# Shaping a nanobody against the FKBP-type domain of trigger factor

Target, the FKBP-type PPIase domain of Bdellovibrio bacteriovorus trigger factor: GDIAVINFEGFMGGAPLENGSGTDHHLELGAKQFIEGFEDGIVGMKKGETKTLSLKFPDPYHSAELAGKPVEFKVTLNQIKAKVLP

Starting nanobody: QVQLQESGGGLVQAGGSLRLSCTVSGRISSPDTLGWFRQAAGKGREFVAAMNWGDGRTYHTDSVKGRFTISKDSAKNTMYLQMNSLKPEDTAVYYCAHLHLFARDLSPRSVDNWGQGTQVTVSS

This is the structural model for those sequences.
């Protein structure tokens, strides 16, 4: 339910993915918006911490060119916000 | 970022056809997916159809297979949904949606940008 405010950059084969980065991206923990493992990888991070996540795109996936391929994310946690109740 | 504008909704009799358009402002990267979702009164949004922008692969929910066709005009940055053999059950607000290259799946939770919606009403 909490909101993680993050910077991230995705890499494949050591090269940055074009359009694969985000700055101050608001990610609701538990919403499962991004590929599996992404949220789990940021659990326990401290404010200001940078971590590299090693993940894999699902197979099948809605992008055939990415399906099943490994990806690394360099993720920085900028802050954690509590979700505002409706 | 990516901005989406739908058009083409309206009232049609059962068995009729409509074509929806979604014009995209901003840059769509090759592995991104554009899709159509719909929301009937009192229900949540549900997946209808999607297309991967780069490879052109299409996906349809079972209830619209063979009746709806998704296509694009890359020069106009526009996606289309051709809806044939319309049924009253197809009545809904139809939303254009953008799914980032890291989106988990083709569900509403994975959508990062929504259009404003266009009403499709199919009368018996």
């Amino acid at each position: 339910g909490d909101i993680a405010v993050i910077n991230f950059e995705g890499f494949m084969g050591g090269a940055p993915l074009e359009n694969g980065s985000g700055t101050d991206h608001h990610l609701e923990l538990g919403a499962k918006q991004f590929i599996e493992g992404f949220e789990d990888g940021i659990v326990g991070m401290k404010k200001g911490e940078t971590k590299t996540l090693s993940l894999k795109f699902p197979d099948p996936y809605h992008s055939a060119e990415l399906a099943g391929k490994p990806v690394e994310f360099k993720v920085t946690l900028n802050q954690i916000k509590a979700k505002v109740l409706p | 970022q990516v901005q989406l504008q739908e058009s083409g909704g309206g009232l049609v009799q059962a068995g009729g056809s409509l074509r929806l358009s979604c014009t995209v402002s901003g840059r769509i990267s090759s592995p991104d997916t554009l899709g159509w979702f719909r929301q009937a009164a009192g229900k949540g949004r549900e997946f209808v159809a999607a297309m991967n922008w780069g490879d052109g692969r299409t996906y349809h929910t079972d209830s619209v297979k063979g009746r709806f066709t998704i296509s694009k005009d890359s020069a106009k940055n526009t996606m289309y949904l051709q809806m044939n053999s319309l049924k009253p059950e197809d009545t809904a607000v139809y939303y254009c949606a953008h799914l980032h290259l890291f989106a988990r799946d083709l569900s509403p939770r994975s959508v990062d940008n929504w259009g404003q919606g266009t009403q499709v009403t199919v009368s018996s």

The target's site combines aromatic residues (F8, F34, F57, Y61, F73), loops around N19, Q33 and H62, and a short helix from A64 to L66. Numbering runs sequentially along each chain, without an antibody scheme, and every change is in the binder. All structures and shifts in binding here are computed predictions, not measurements.

## Round 1: S30->I + R104->K

Q: S30 in CDR1 grazes target E65, while R104 in CDR3 lies along target K32 to E36, packing and making backbone hydrogen bonds. Can isoleucine and lysine stand in?

A: Computed binding goes down, and no reliable pose emerges. Lysine keeps the charge but may miss arginine's broad hydrogen-bonding tip, though either change could be responsible.

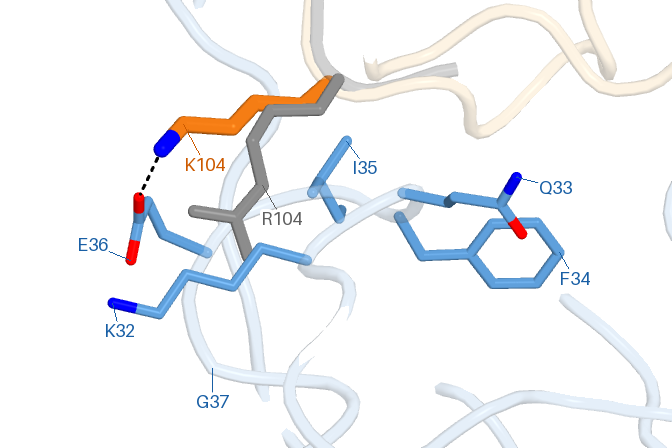
R104->K beside target K32 to G37, with the old side chain gray, the new one orange and target residues blue. Dashes in these pictures mark polar contacts in a single prediction; the text goes by what most predictions agree on, which may be fewer bonds.

## Round 2: A103->T + S110->Y

Q: In CDR3, the backbone of A103 hydrogen-bonds to target Y61 and H62, and S110 brushes target K32 and Q33. Is there room for larger residues?

A: The pair is predicted to weaken binding. The complex cannot be placed with confidence, so crowding at either position is only a guess.

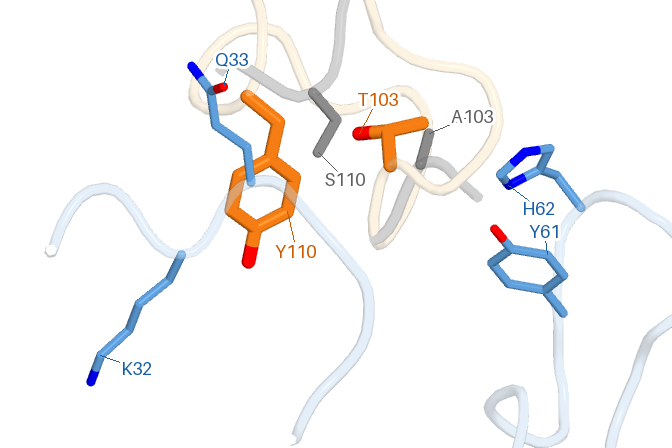
A103->T + S110->Y with target K32, Q33, Y61 and H62.

## Round 3: R57->Y + D112->E

Q: R57 in CDR2 rests on target A64, and D112 in CDR3 just reaches target Q33. What do a ring and a longer acid bring?

A: Predicted binding is essentially unchanged, and neither is kept. Y57 rests on A64 too, while E112 only skims target H25, Q33 and F34, suggesting that little of substance is exchanged.

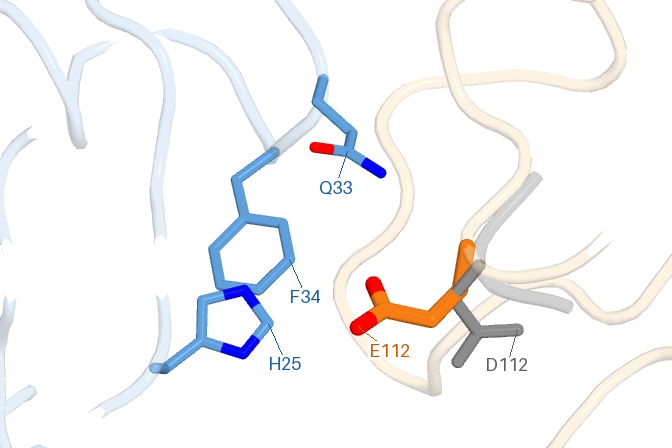
D112->E near target H25, Q33 and F34.

## Round 4: L106->N

Q: L106 in CDR3 leans against target H62. What happens when it turns polar?

A: Computed binding holds about level, and leucine stays. N106 has no lasting target contact, but binder R27 gains a salt bridge to target E18. Either the leucine contributes little or gains elsewhere offset its loss.

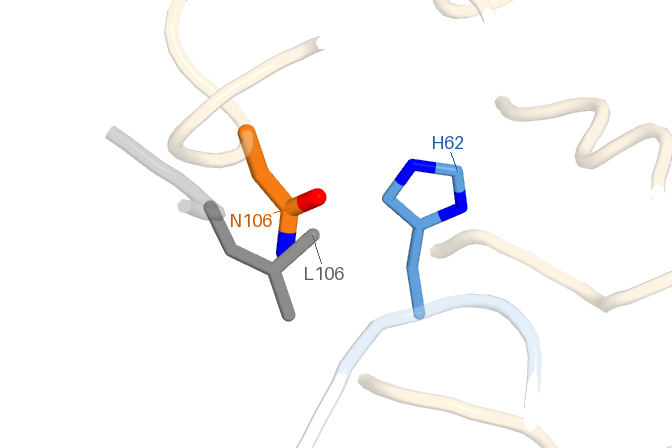
L106->N beside target H62.

## Round 5: L101->T + F102->N

Q: In CDR3, L101 touches target L66 and Y61, and F102 sits among target F8, L17, G20, F34, F57 and F73. Can smaller, polar residues serve?

A: Predicted binding is reduced, with no dependable pose. Asparagine probably fills such a greasy pocket poorly, although its effect cannot be separated from threonine's.

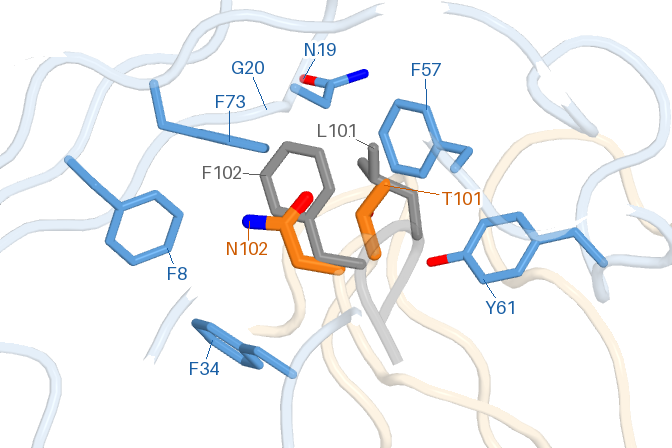
L101->T + F102->N with target F8, F34, F57, Y61 and F73.

## Round 6: D55->G

Q: D55 in CDR2 hydrogen-bonds to the backbone of target A64. What follows from removing its side chain?

A: Computed binding goes up sharply, making this the best design so far. G55 itself has no stable contact, but in CDR1, R27 engages target E18 and N19, and the P31 backbone bonds to target S63. Glycine may let the binder settle differently, or losing an acid near target E65 may ease repulsion.

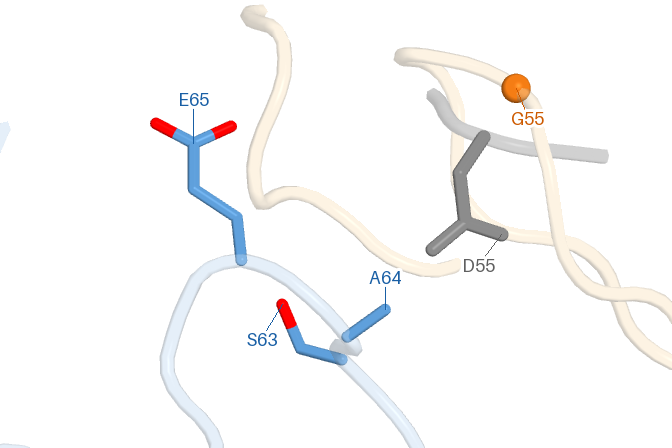
D55->G beside target S63, A64 and E65.

## Round 7: R104->E

Q: R104 lies against target K32, I35 and E36, close to the like charge of K32. How does reversing its charge play out?

A: The reversal is predicted to weaken binding relative to the G55 design. E104 makes hydrogen bonds with the target backbone at Q33 and E36, but the packing disappears. Arginine's fit along this loop seems to outweigh any repulsion from K32.

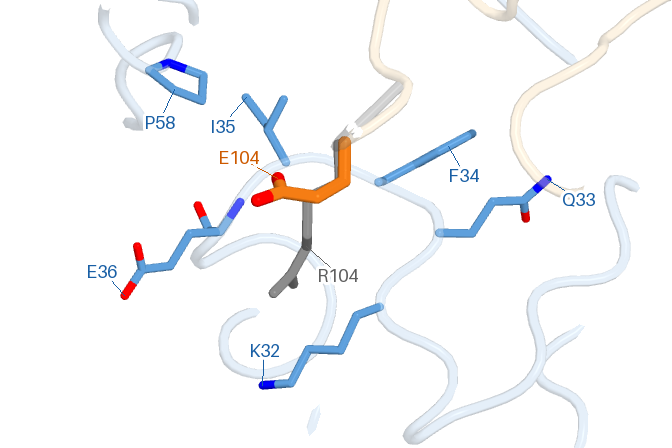
R104->E with target K32 to E36 and P58.

## Round 8: S30->I + D32->Y

Q: In CDR1, S30 now hydrogen-bonds to target E65, and D32 to target N19. Could bulkier, more hydrophobic residues take over?

A: Computed binding goes down steeply. Both newcomers make only glancing contact, and binder R27 and P31 lose their bonds to target E18, N19 and S63. Bulk probably dislodges CDR1 from its polar partners.

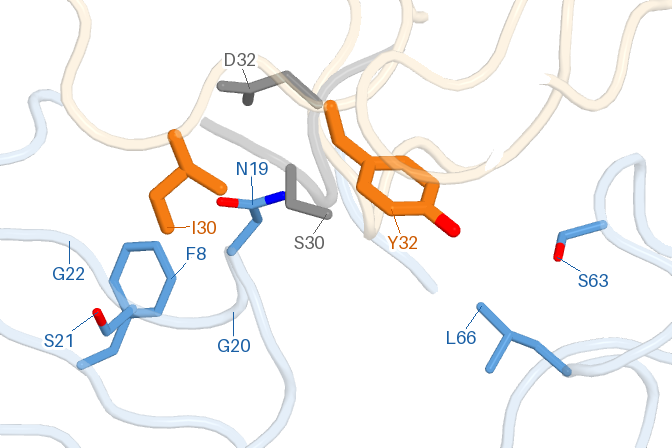
S30->I + D32->Y near target N19, S63 and L66, with the old binder laid onto the new pose.

## Round 9: F102->Y

Q: F102 fills the target's aromatic pocket. What does an added hydroxyl do?

A: Predicted binding barely moves, so phenylalanine stays. Y102 preserves the packing and adds hydrogen bonds to the backbone of target G10 and G20, while binder H100 lets go of target Q33. The new bonds may merely repay the cost of burying a polar group.

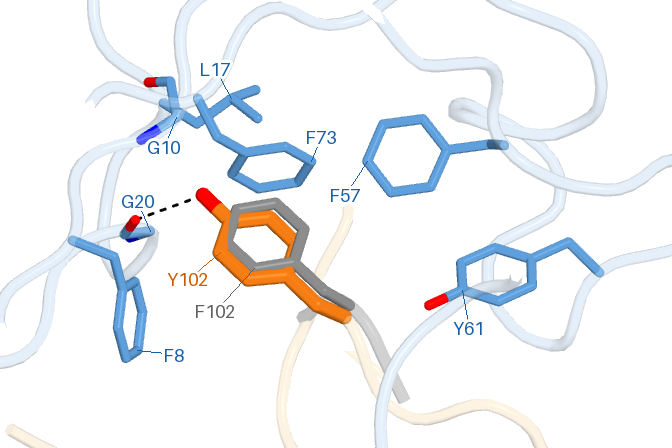
F102->Y among target F8, G10, L17, G20, F57 and F73.

## Round 10: D32->M + L99->I

Q: D32 bonds to target N19, and L99 in CDR3 lightly touches target H62. How do methionine and isoleucine compare?

A: Together they are predicted to weaken binding. I99 sits against H62, but M32 finds no lasting partner, and binder R27 and P31 lose backbone bonds. The likely cost is CDR1's polar attachment, since methionine cannot replace the acid's hydrogen bond.

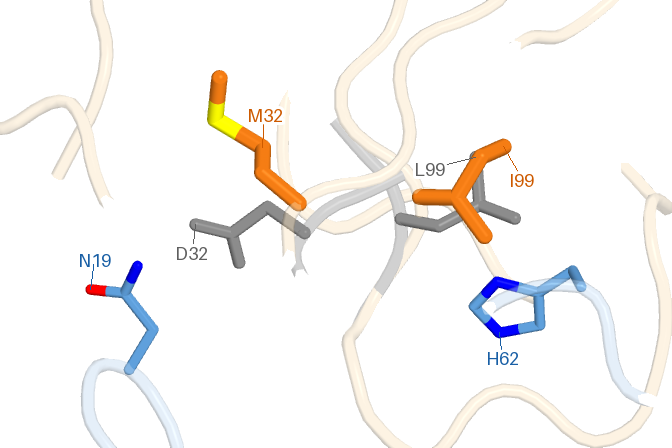
D32->M + L99->I with target N19 and H62.

## Round 11: P31->A + L99->F

Q: P31 nestles against target E65 and L66 and bonds through its backbone to target S63, while L99 grazes target H62. What about alanine and phenylalanine?

A: Predicted binding is reduced. The alanine retains only L66, and F99 gets no better hold on H62. Proline may help shape CDR1, as binder R27 and D32 also lose bonds to target N19, but the pair leaves the cause uncertain.

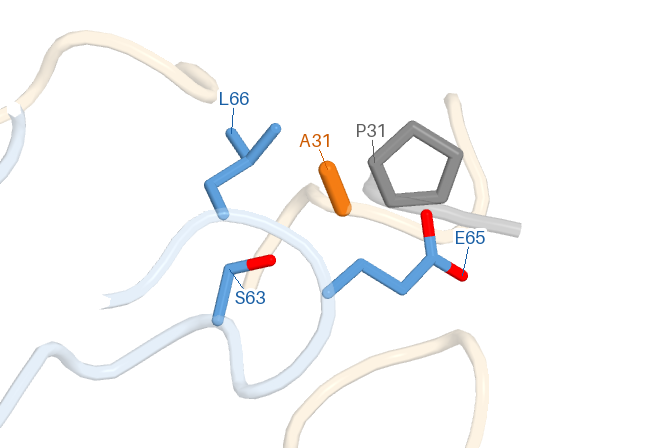
P31->A beside target S63, E65 and L66.

## Round 12: R27->K + L99->K

Q: R27 forms a salt bridge with target E18 and a backbone bond to target N19, and L99 sits at the edge of target H62. Does lysine suit these positions?

A: Computed binding drops a long way, and no trustworthy pose is found. Lysine could in principle still pair with E18, so a new charge at 99 is also a suspect.

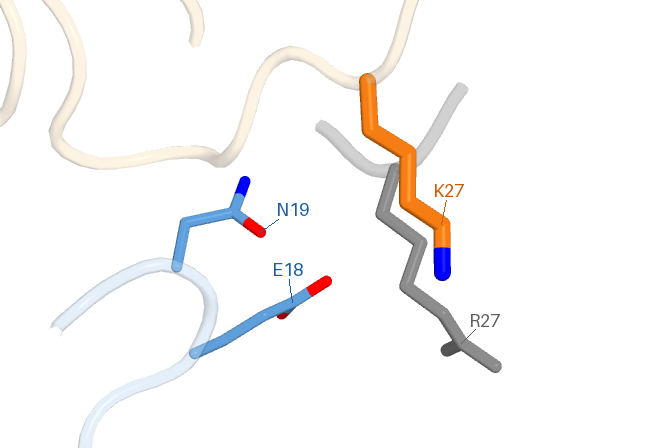
R27->K near target E18 and N19.

## Round 13: H100->I + R104->Q

Q: H100 in CDR3 bonds to target Q33 and lies against it and F34, while R104 runs along the same loop. Can isoleucine and glutamine do their jobs?

A: Binding is predicted to weaken. I100 keeps the packing without the hydrogen bond, and Q104 retains only the backbone link to Q33. This echoes round 7, again suggesting that a shorter side chain at 104 cannot cover the loop.

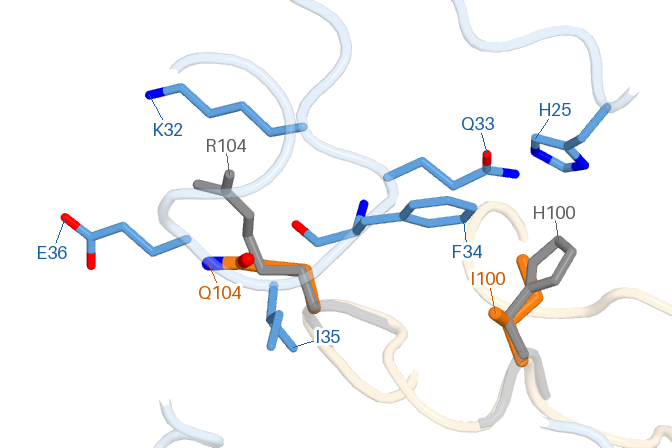
H100->I + R104->Q with target H25 and K32 to E36.

## Round 14: D32->E + F102->Y

Q: D32 bonds to target N19, and F102 occupies the pocket. What happens when a longer acid accompanies the tyrosine?

A: Predicted binding is improved, and both join G55 in the best design so far. E32 keeps the bond to N19 and now packs against it too, while Y102 again reaches the target backbone at G10 and G20. Since tyrosine alone was neutral, the gain probably comes from glutamate's reach or from the combination.

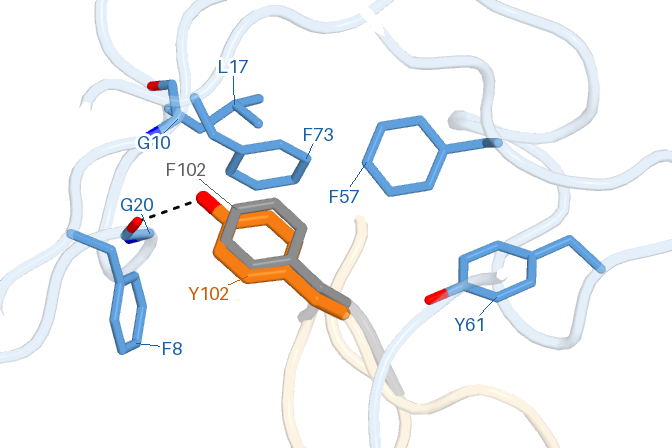
F102->Y with target F8, G10, L17, G20, F57 and F73.

## Round 15: T33->S

Q: T33 in CDR1 hydrogen-bonds to target H62. Does its methyl group matter?

A: Computed binding goes down against the round 14 design. S33 still bonds to H62 and even packs on it, but in CDR2, N52 and Y59 lose bonds to that stretch of target backbone. The methyl may help hold these neighbours in position.

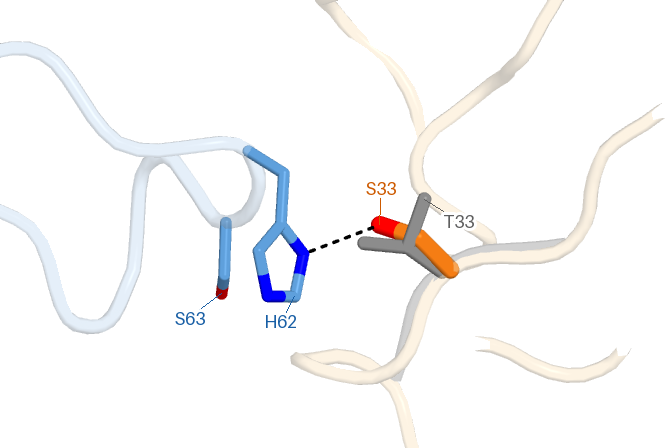
T33->S beside target H62 and S63.

## Round 16: I28->V + L101->A

Q: I28 in CDR1 brushes target N19, and L101 lies against target L17 and L66. What does trimming both do?

A: Predicted binding is reduced. V28 makes the same faint contact, whereas A101 keeps only its backbone bond to target Y61, and binder L99 and H100 lose packing. The missing leucine is the likelier cause, though it is not tested alone.

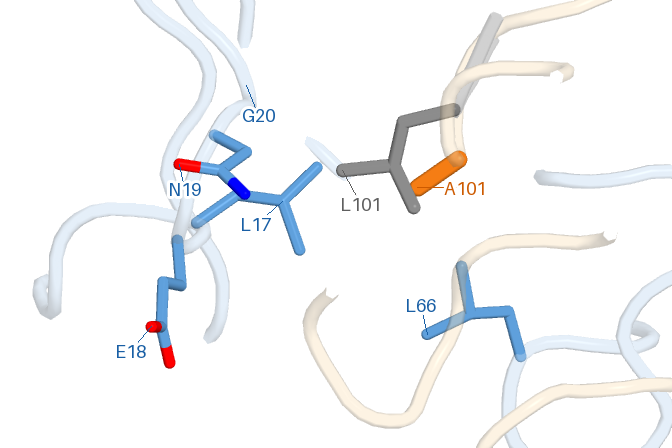
L101->A near target L17 and L66.

## Round 17: S107->T + S110->G

Q: In CDR3, S107 has no regular target contact, and S110 only skims target Q33. What comes of threonine and glycine here?

A: Computed binding goes up, and both are carried forward. Neither new residue holds the target steadily, so contacts do not explain the gain. An effect on loop shape is possible.

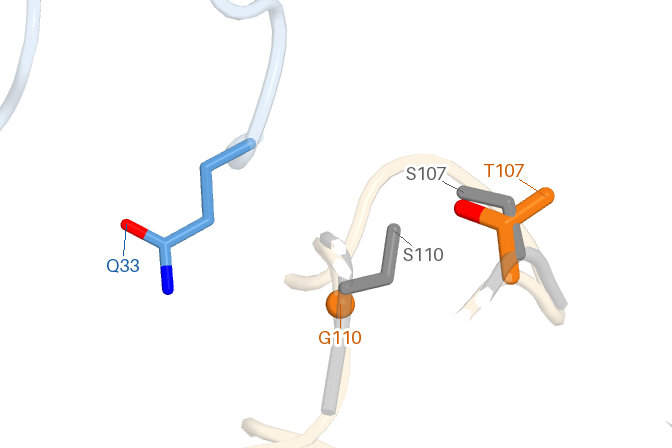
S107->T + S110->G near target Q33.

## Round 18: Y102->F + R109->G

Q: Y102 bonds to target G10 and G20, and R109 in CDR3 to target A31, K32 and Q33. Can the binder spare the hydroxyl and the arginine?

A: Their removal is predicted to weaken binding, so the round 17 design stands. F102 keeps its packing without the hydroxyl's bonds, and G109 hardly reaches Q33. Given round 9, losing the arginine probably matters more.

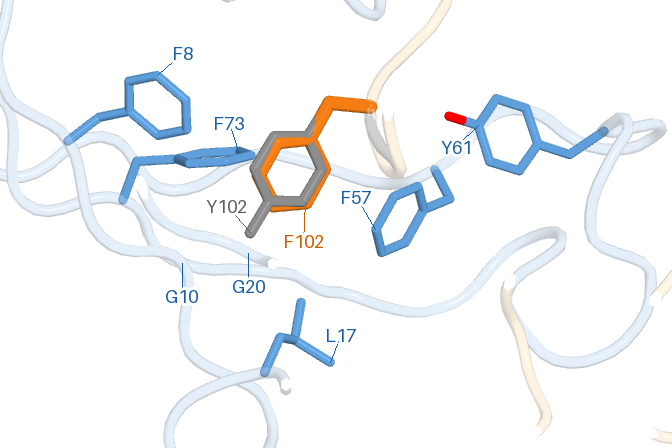
Y102->F among target F8, G10, L17, G20, F57 and F73.

## The resulting design

The best design overall carries D32->E + D55->G + F102->Y + S107->T + S110->G. Its predicted binding is greatly improved over the start, and its interface is modelled with confidence.

Final nanobody: QVQLQESGGGLVQAGGSLRLSCTVSGRISSPETLGWFRQAAGKGREFVAAMNWGGGRTYHTDSVKGRFTISKDSAKNTMYLQMNSLKPEDTAVYYCAHLHLYARDLTPRGVDNWGQGTQVTVSS

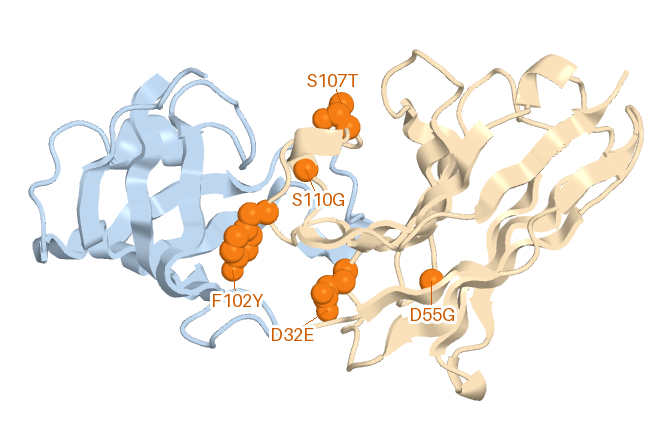
The whole complex, with the target pale blue, the binder pale orange and side chains that differ from the start as orange spheres.

## What this target wants

At the centre, the predictions favor an aromatic ring at binder 102, either phenylalanine or tyrosine, in the pocket lined by target F8, F34, F57 and F73. Beside it they favor leucine at 101, against target L17 and L66, and arginines at 104 and 109, along the target loop from A31 to E36.

In CDR1, they favor R27 facing target E18, S30 and P31 against the helix, glutamate at 32 for target N19, and threonine at 33 for target H62. Glycine at 55 brings the largest predicted gain, and T107 with G110 also helps, all without steady contacts of their own.

The predictions argue against hydrophobic replacements at 30 and 32, smaller residues at 101 and 102, and replacing R104, although much of that evidence comes from paired changes. Positions 57, 106 and 112 appear more forgiving of the substitutions tried.